Biochemist: The target is a bacterial NIPSNAP domain-containing protein: MKSVIEIRSYIIKDGKRDEFHRLVSLDSYPLMMKWGIDVVAFGPSVHDENSYVLMRAFTDDAERIASQEKFYGSDDWRNGPRKSIVELIENDTNIVLEVNENTILAIKDNHIGIDSVPIM

The starting antibody Fv is: VH: EVQLVESGGGLVQPGGSLRLSCAASGFTFRLAVMHWVRQAPGKGLEWVAYILRGTSYTDYADSVKGRFTISADTSKNTAYLQMNSLRAEDTAVYYCSRLDLSIRTNTISDYWGQGTLVTVSS VL: DIQMTQSPSSLSASVGDRVTITCRASQAVSYLLAWYQQKPGKAPKLLIYAADTLQSGVPSRFSGSGSGTDFTLTISSLQPEDFATYYCQSFRSSFTFGQGTKVEIK

Here is the predicted structure of the unmutated complex.
């Protein structure tokens, strides 16, 4: 049962956010799926042109630490998208919160910043 | 039901232009990549271009760079391939393909249209 | 563009045979490689993504392996419905396909 969410906030270099979104969508996210990391949401912030969010869920903070060390220490990441991803980041920070599982599922169902609204 | 329908194929002279359309219907809105992929008669698959949905991020195969332009109109759920300076070697069935990434189910799904034939011949 | 080279270009096999198809990328693609199956007159169908992850509904006799530049698709026991052309595709940088491997009944 997931009870912890990490919210990672990036500031992306000017003009690079669409490229960053491509790299997360097509490179990082498939690898996180392969490694069993529970991705909750990712996408551009609506408030500016350079901010971007990644949300991931874990059972507790100890699992978060172990899981992320395993993934980011892996050859898949280090020899894969790491260089391309990191070179686009101006700055980043994170917050780790305790949440209930229903909150995680609600965010997944109403994910932030990825979808376009259909037009009639 | 999920459907991709290509249109705009036909016969064109070398040096001419054509615009292909790929109309999507039945999709829920989520992370997706729209591709154009072509297959010459009796030959293998050749990736042509993609656009990451909801962005201006595009990329092209070297064989078509500078001649082809992919675009999308998300209000119409339609992707386009503008083909200029057409050559005989561009003759192929052109498929529209959509790769969906679902965060909810943690899965990838591919969808393909039935293709539209482009023939470049004098 | 990354070049993707498949080997062999074609093969003949009997039902029940173990089939191995290789794909070599001209540049490292990490695990960002997919395998597709295409039957005559049909659009392709995704079998494997991220080098070794089976798509939902794909039989377990299909498996993928490799990383970096060298990848393998294996069919452990060939079935009548598996006679088709198989393509690898890079998901990194460009979405280049290999030239295909036709698997024929012998």
């Amino acid at each position: 049962m997931k009870s912890v969410i990490e919210i990672r906030s990036y500031i992306i270099k000017d003009g690079k956010r669409d490229e960053f979104h491509r790299l997360v969508s097509l490179d990082s996210y498939p690898l996180m799926m392969k490694w069993g990391i529970d991705v909750v949401a990712f996408g551009p912030s609506v408030h500016d042109e350079n901010s971007y969010v990644l949300m991931r869920a874990f059972t507790d903070d100890a699992e978060r630490i172990a899981s992320q060390e395993k993934f980011y220490g892996s050859d898949d990441w280090r020899n894969g998208p790491r260089k391309s991803i990191v070179e686009l980041i101006e700055n980043d920070t994170n917050i780790v919160l305790e949440v209930n599982e229903n909150t995680i599922l609600a965010i997944k169902d109403n994910h932030i910043g990825i979808d376009s609204v259909p037009i009639m | 039901e999920v459907q991709l329908v290509e249109s705009g194929g036909g016969l064109v002279q070398p040096g001419g232009s054509l615009r292909l359309s790929c109309a999507a219907s039945g999709f829920t809105f989520r992370l997706a990549v729209m591709h154009w992929v072509r297959q010459a008669p009796g030959k293998g698959l050749e990736w042509v271009a993609y656009i990451l949905r909801g962005t201006s991020y595009t990329d092209y195969a070297d064989s078509v760079k500078g001649r082809f332009t992919i675009s999308a109109d998300t209000s119409k759920n339609t992707a386009y391939l503008q083909m200029n300076s057409l050559r005989a070697e561009d003759t192929a069935v052109y498929y529209c393909s959509r790769l969906d990434l679902s965060i909810r189910t943690n899965t990838i799904s591919d969808y393909w249209g039935q293709g539209t034939l482009v023939t470049v011949s004098s | 563009d990354i070049q993707m080279t498949q080997s062999p270009s074609s093969l003949s096999a009997s039902v029940g045979d173990r089939v191995t198809i290789t794909c070599r990328a001209s540049q490292a693609v990490s695990y960002l490689l997919a395998w597709y199956q295409q039957k005559p007159g049909k659009a392709p169908k995704l079998l494997i993504y991220a080098a070794d992850t089976l798509q939902s509904g794909v039989p377990s006799r299909f498996s993928g392996s490799g990383s970096g530049t060298d990848f393998t698709l294996t069919i452990s026991s060939l079935q009548p419905e598996d006679f088709a052309t198989y393509y690898c595709q890079s998901f990194r940088s460009s979405f280049t396909f290999g030239q295909g491997t036709k698997v024929e009944i012998k």

Where do they meet?

Structural biologist: Along the target's helical stretch from D18 to K34, at strand residues V40 and F42, and around D76, D109 and D115. All structures and binding outcomes here are model predictions, not measurements. Target residues have no prefix, H: and L: mark the heavy and light chains, and numbering is sequential along each.

Biochemist: What does L:F91R do in CDR-L3?

Structural biologist: It is predicted to be neutral. The phenylalanine only grazes D27 and the arginine finds no lasting partner, so little seems at stake. The parent sequence, meaning the best design so far, stays unchanged.

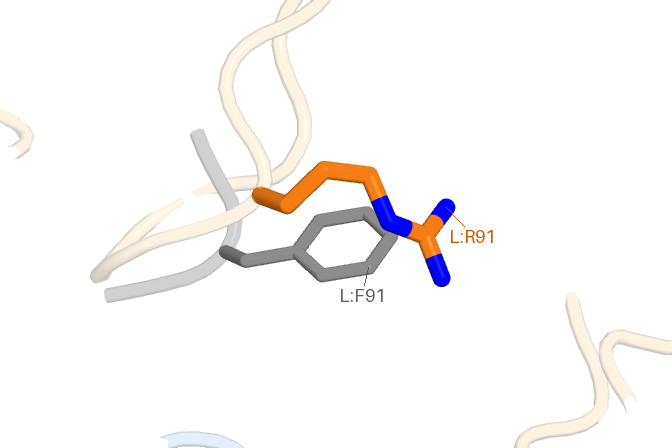
L:F91R, with the old side chain gray and the new orange; target residues, blue in close-ups, are too distant to appear here. Throughout, dashed lines are the polar contacts of just the one model drawn; some don't hold up in repeat predictions, and the text doesn't count them.

Biochemist: And H:S56D in CDR-H2?

Structural biologist: Predicted binding is about the same. Neither side chain steadily touches the target, and although neighboring H:T55 gains contact with H21, the mutation is not kept.

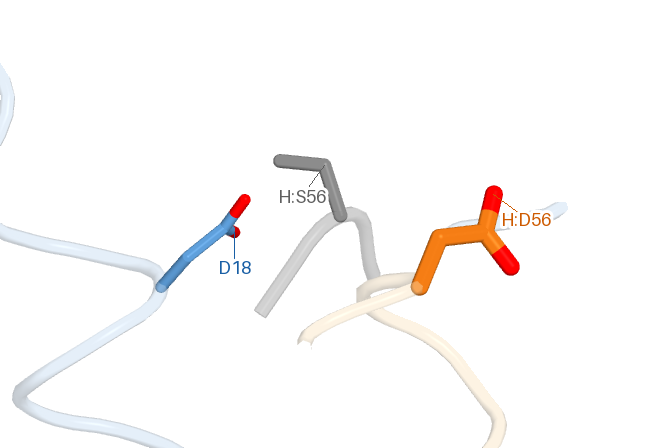
H:S56D beside target D18.

Biochemist: What about H:L31D + H:L101P, in CDR-H1 and CDR-H3?

Structural biologist: Predicted binding is far weaker. In the parent sequence, these leucines rest against F42 and Y29 respectively; the mutant cannot be placed reliably. A charge beside an aromatic ring or a proline constraining the loop could each be responsible.

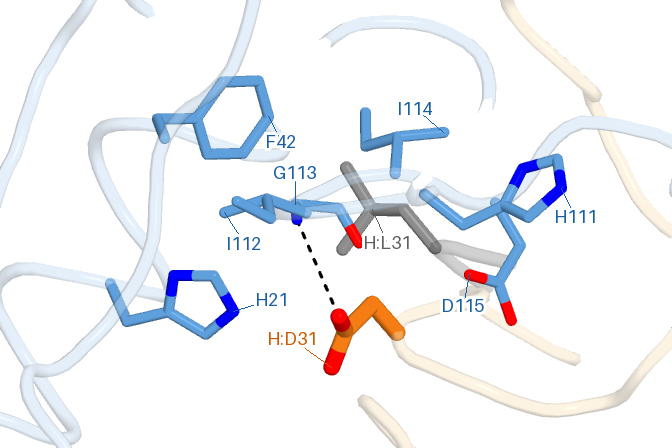
H:L31D with nearby target residues, including H21, F42 and I114.

Biochemist: How does H:N106L + L:S30N fare, in CDR-H3 and CDR-L1?

Structural biologist: This mutant is less likely to bind, by the model. Originally H:N106 lies against M33, and L:S30 hydrogen-bonds to the D76 backbone. The new pose is too uncertain to show which mutation matters.

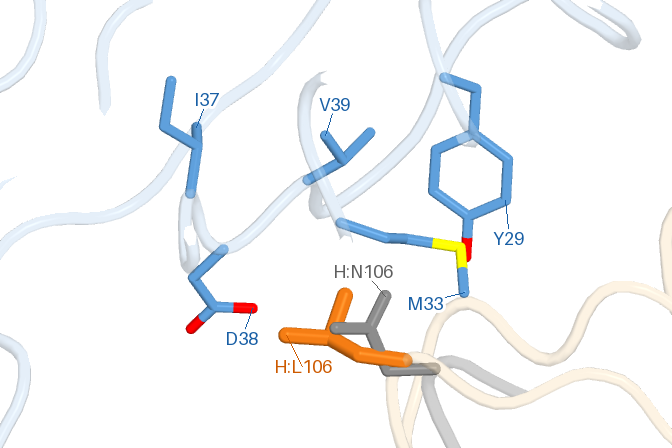
H:N106L with target residues including Y29, M33 and D38.

Biochemist: And H:Y57I in CDR-H2, combined as H:Y57I + H:N106Y?

Structural biologist: The pair is predicted to be harmless, without improving on the parent sequence, which stays. Isoleucine loses the tyrosine's hydrogen bond to R22 but touches D18, H21 and R22. H:Y106 trades M33 contact for hydrogen bonds to D38 and K108, so gains and losses may cancel.

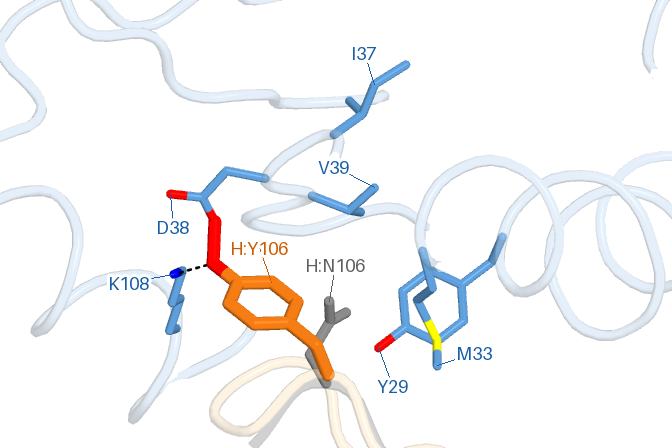
H:N106Y with target residues including M33, D38 and K108.

Biochemist: What happens with H:L52R + L:D52Q, in the second CDR of each chain?

Structural biologist: They are predicted to be severely deleterious. In the parent sequence, H:L52 sits against S25 and L:D52 forms a salt bridge with K34; the mutant has no dependable pose. Glutamine gives up the negative charge, and arginine may be repelled by nearby R22, but their effects cannot be separated.

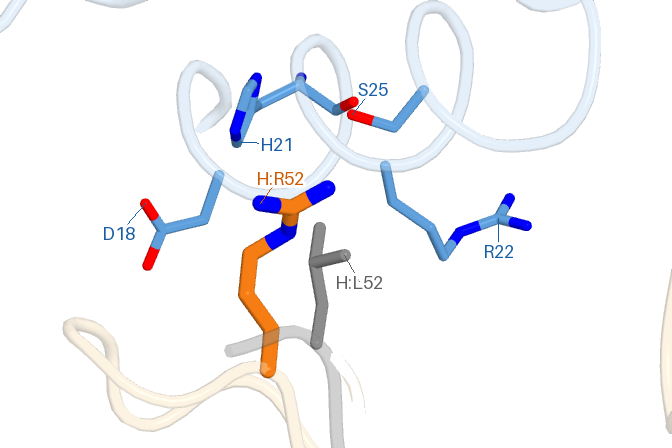
H:L52R laid onto the parent's pose, with target D18, H21, R22 and S25.

Biochemist: What about H:F29S in CDR-H1?

Structural biologist: Predicted binding is stronger, and this mutant becomes the parent sequence. Phenylalanine touches D115 and S116, whereas serine has no stable contact. Elsewhere, H:N106 leaves M33 and hydrogen-bonds to D38. The local contacts do not explain the gain, though removing bulk might let the target's loop settle differently.

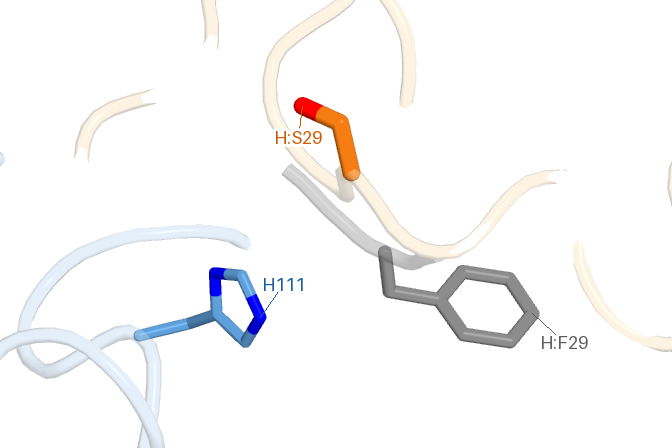
H:F29S near target H111, with the old binder laid onto the new pose.

Biochemist: And H:I108P + L:Y49K, in CDR-H3 and the light framework?

Structural biologist: That combination is predicted to be harmful. H:I108 leans on M33 and L:Y49 brushes it, while neither replacement holds a contact. The pose shifts, and H:L101 loses Y29. This suggests that nonpolar cover around M33 is useful, although proline could also distort the loop.

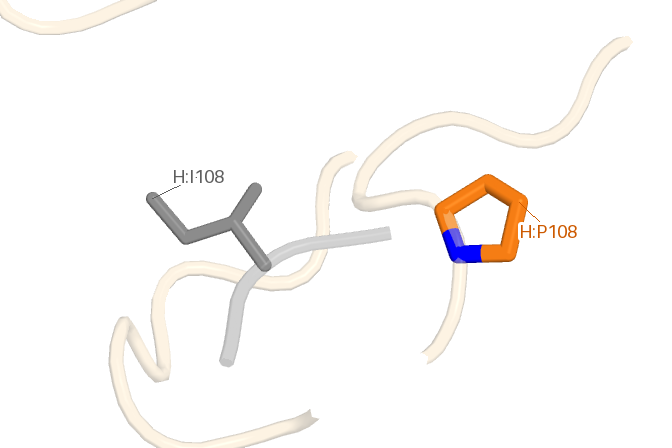
H:I108P, with the old binder laid onto the new pose and no target residue near enough to draw.

Biochemist: How about H:R53L + H:S102E, in CDR-H2 and CDR-H3?

Structural biologist: By the model, this mutant is more likely to bind, so both mutations join H:F29S in the parent sequence. H:R53's salt bridge with D115 gives way to leucine against M120, a natural nonpolar pairing. H:E102 retains the serine's backbone hydrogen bond to Y29. Meanwhile H:R30 gains contact with I114 and hydrogen bonds to the D115 and V117 backbones, which may outweigh the packing CDR-H3 loses at K108 and D109. Neither mutation can be credited alone.

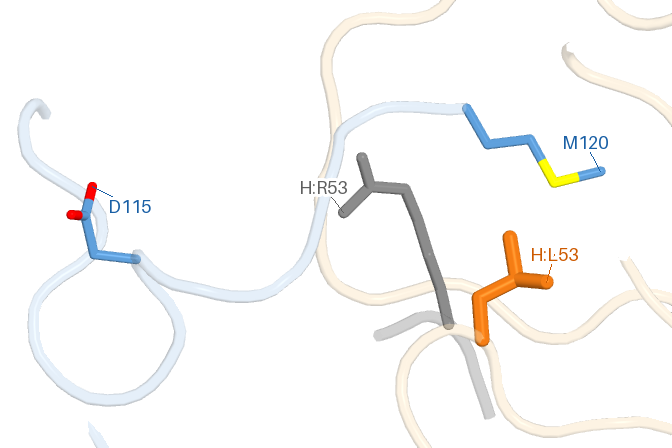
H:R53L with target D115 and M120.

Biochemist: What does H:L31M + H:R98N do, in CDR-H1 and CDR-H3?

Structural biologist: It makes predicted binding much weaker. H:L31 nestles against Y29 and F42, and H:R98 hydrogen-bonds to the M120 backbone; neither replacement keeps a steady contact. H:R30 also loses its backbone partners. Methionine may be too flexible and asparagine too short, but the blame cannot be divided.

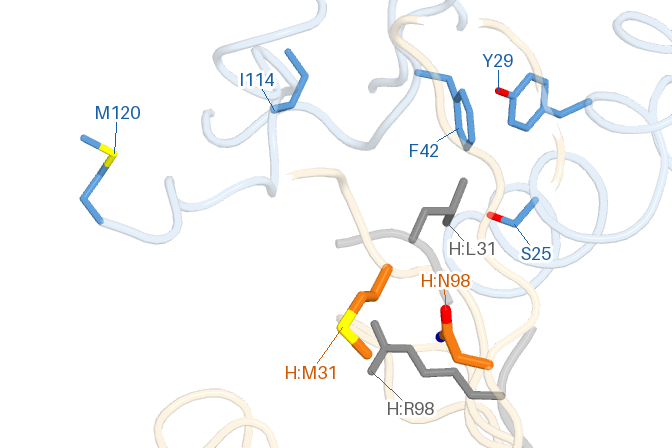
H:L31M + H:R98N with target residues including Y29, F42 and M120.

Biochemist: And H:L52W alone?

Structural biologist: It is predicted to be very harmful. Leucine touches R22 and S25, while tryptophan meets S25 and L26, and H:R30 loses contacts with I114, D115 and V117. The large ring probably fits poorly against the helix, disturbing how the heavy chain sits.

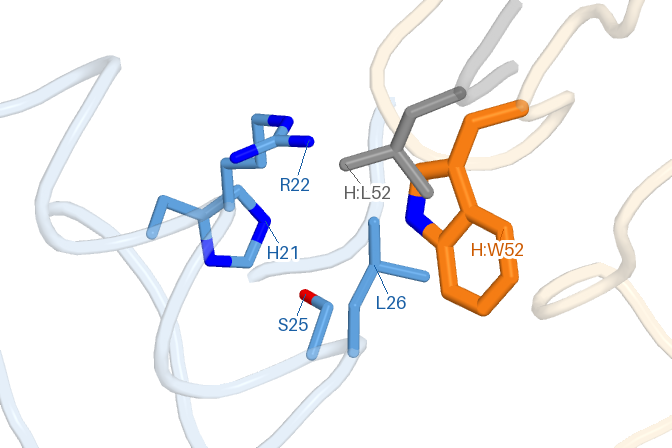
H:L52W with target H21, R22, S25 and L26.

Biochemist: What about H:L31V?

Structural biologist: Predicted binding is weaker. Valine retains F42 but loses Y29, and H:R30 slips from I114 and V117. Leucine's length and shape seem suited to spanning both rings, which is also consistent with the aspartate and methionine mutants.

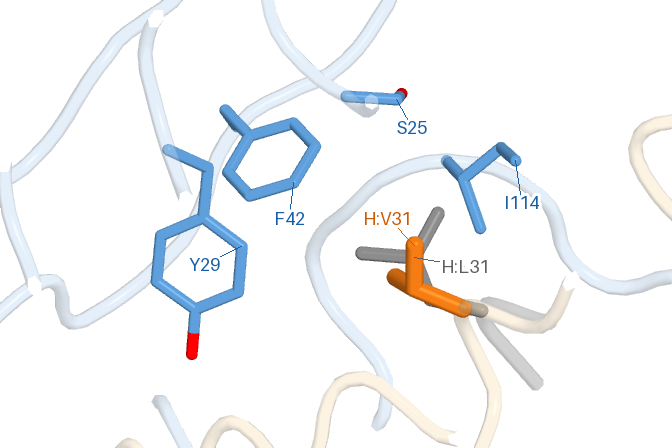
H:L31V with target S25, Y29, F42 and I114.

Biochemist: How does H:Y50W fare in CDR-H2?

Structural biologist: The model makes it less likely to bind. Both rings lie against L26, but with tryptophan H:R30 loses I114 and its hydrogen bonds to D115 and V117. Extra bulk here may carry its cost elsewhere in the interface.

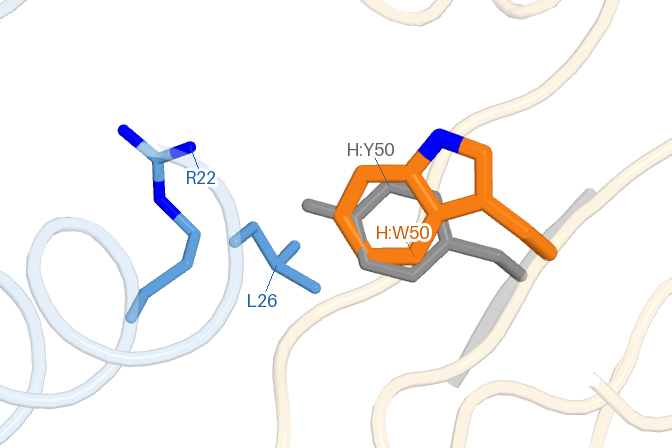
H:Y50W with target R22 and L26.

Biochemist: And H:E102I in CDR-H3?

Structural biologist: This is predicted to be beneficial, and it enters the parent sequence. The hydrogen bond to Y29 persists, since serine, glutamate and isoleucine all make it through their backbone. H:I103 regains K108, while H:R104 gains packing against D109 and a backbone hydrogen bond to K108. Branched, uncharged isoleucine may favor a loop shape that positions these neighbors.

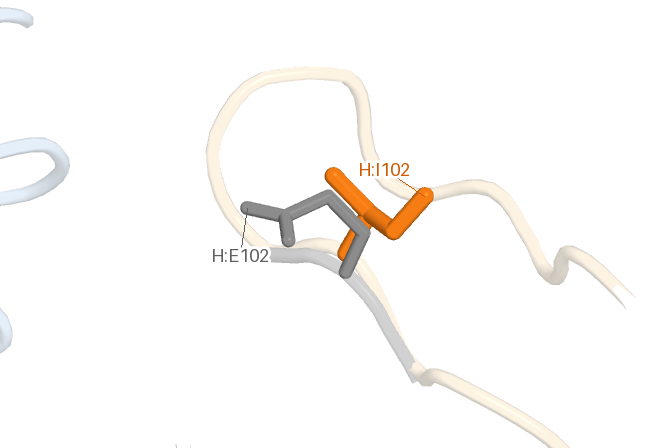
H:E102I, with no target residue close enough to draw.

Biochemist: Which design is best overall?

Structural biologist: The one carrying H:F29S + H:R53L + H:S102I relative to the start. Its predicted binding is far stronger, and its interface is modelled with confidence.

Its sequence is: VH: EVQLVESGGGLVQPGGSLRLSCAASGFTSRLAVMHWVRQAPGKGLEWVAYILLGTSYTDYADSVKGRFTISADTSKNTAYLQMNSLRAEDTAVYYCSRLDLIIRTNTISDYWGQGTLVTVSS VL: DIQMTQSPSSLSASVGDRVTITCRASQAVSYLLAWYQQKPGKAPKLLIYAADTLQSGVPSRFSGSGSGTDFTLTISSLQPEDFATYYCQSFRSSFTFGQGTKVEIK

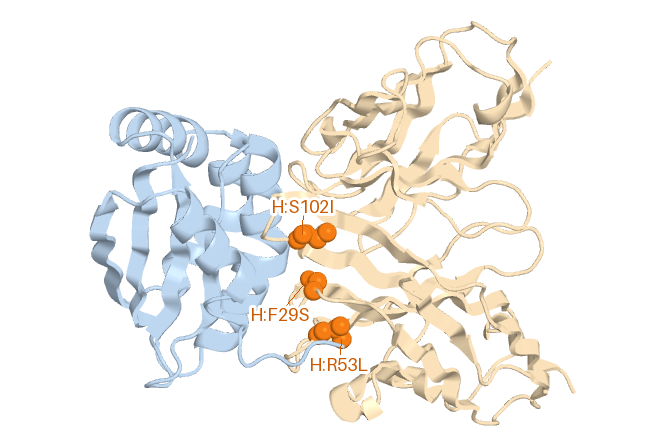
The whole final complex, with the target pale blue, the binder pale orange and side chains that differ from the start as orange spheres.

Biochemist: So what does this target want from a binder?

Structural biologist: The predictions favor medium-sized nonpolar side chains: H:L31 against Y29 and F42, H:L52 against R22 and S25, H:L53 against M120, and H:L101 and H:I108 around M33. The evidence for the last three comes only from paired mutations. They also favor small serine at H:29 and isoleucine at H:102, apparently for indirect reasons.

Among polar contacts, H:R30 reaches the D115 and V117 backbones, and its hold loosens in several mutants with weaker predicted binding. H:R98 bonds to the M120 backbone, while H:R104 and L:D52 complement the charges of D109 and K34, though none is tested alone.

The predictions disfavor tryptophan at H:50 or H:52 and shortening H:L31. More tentatively, they argue against putting prolines into CDR-H3 or charges in place of the nonpolar contacts.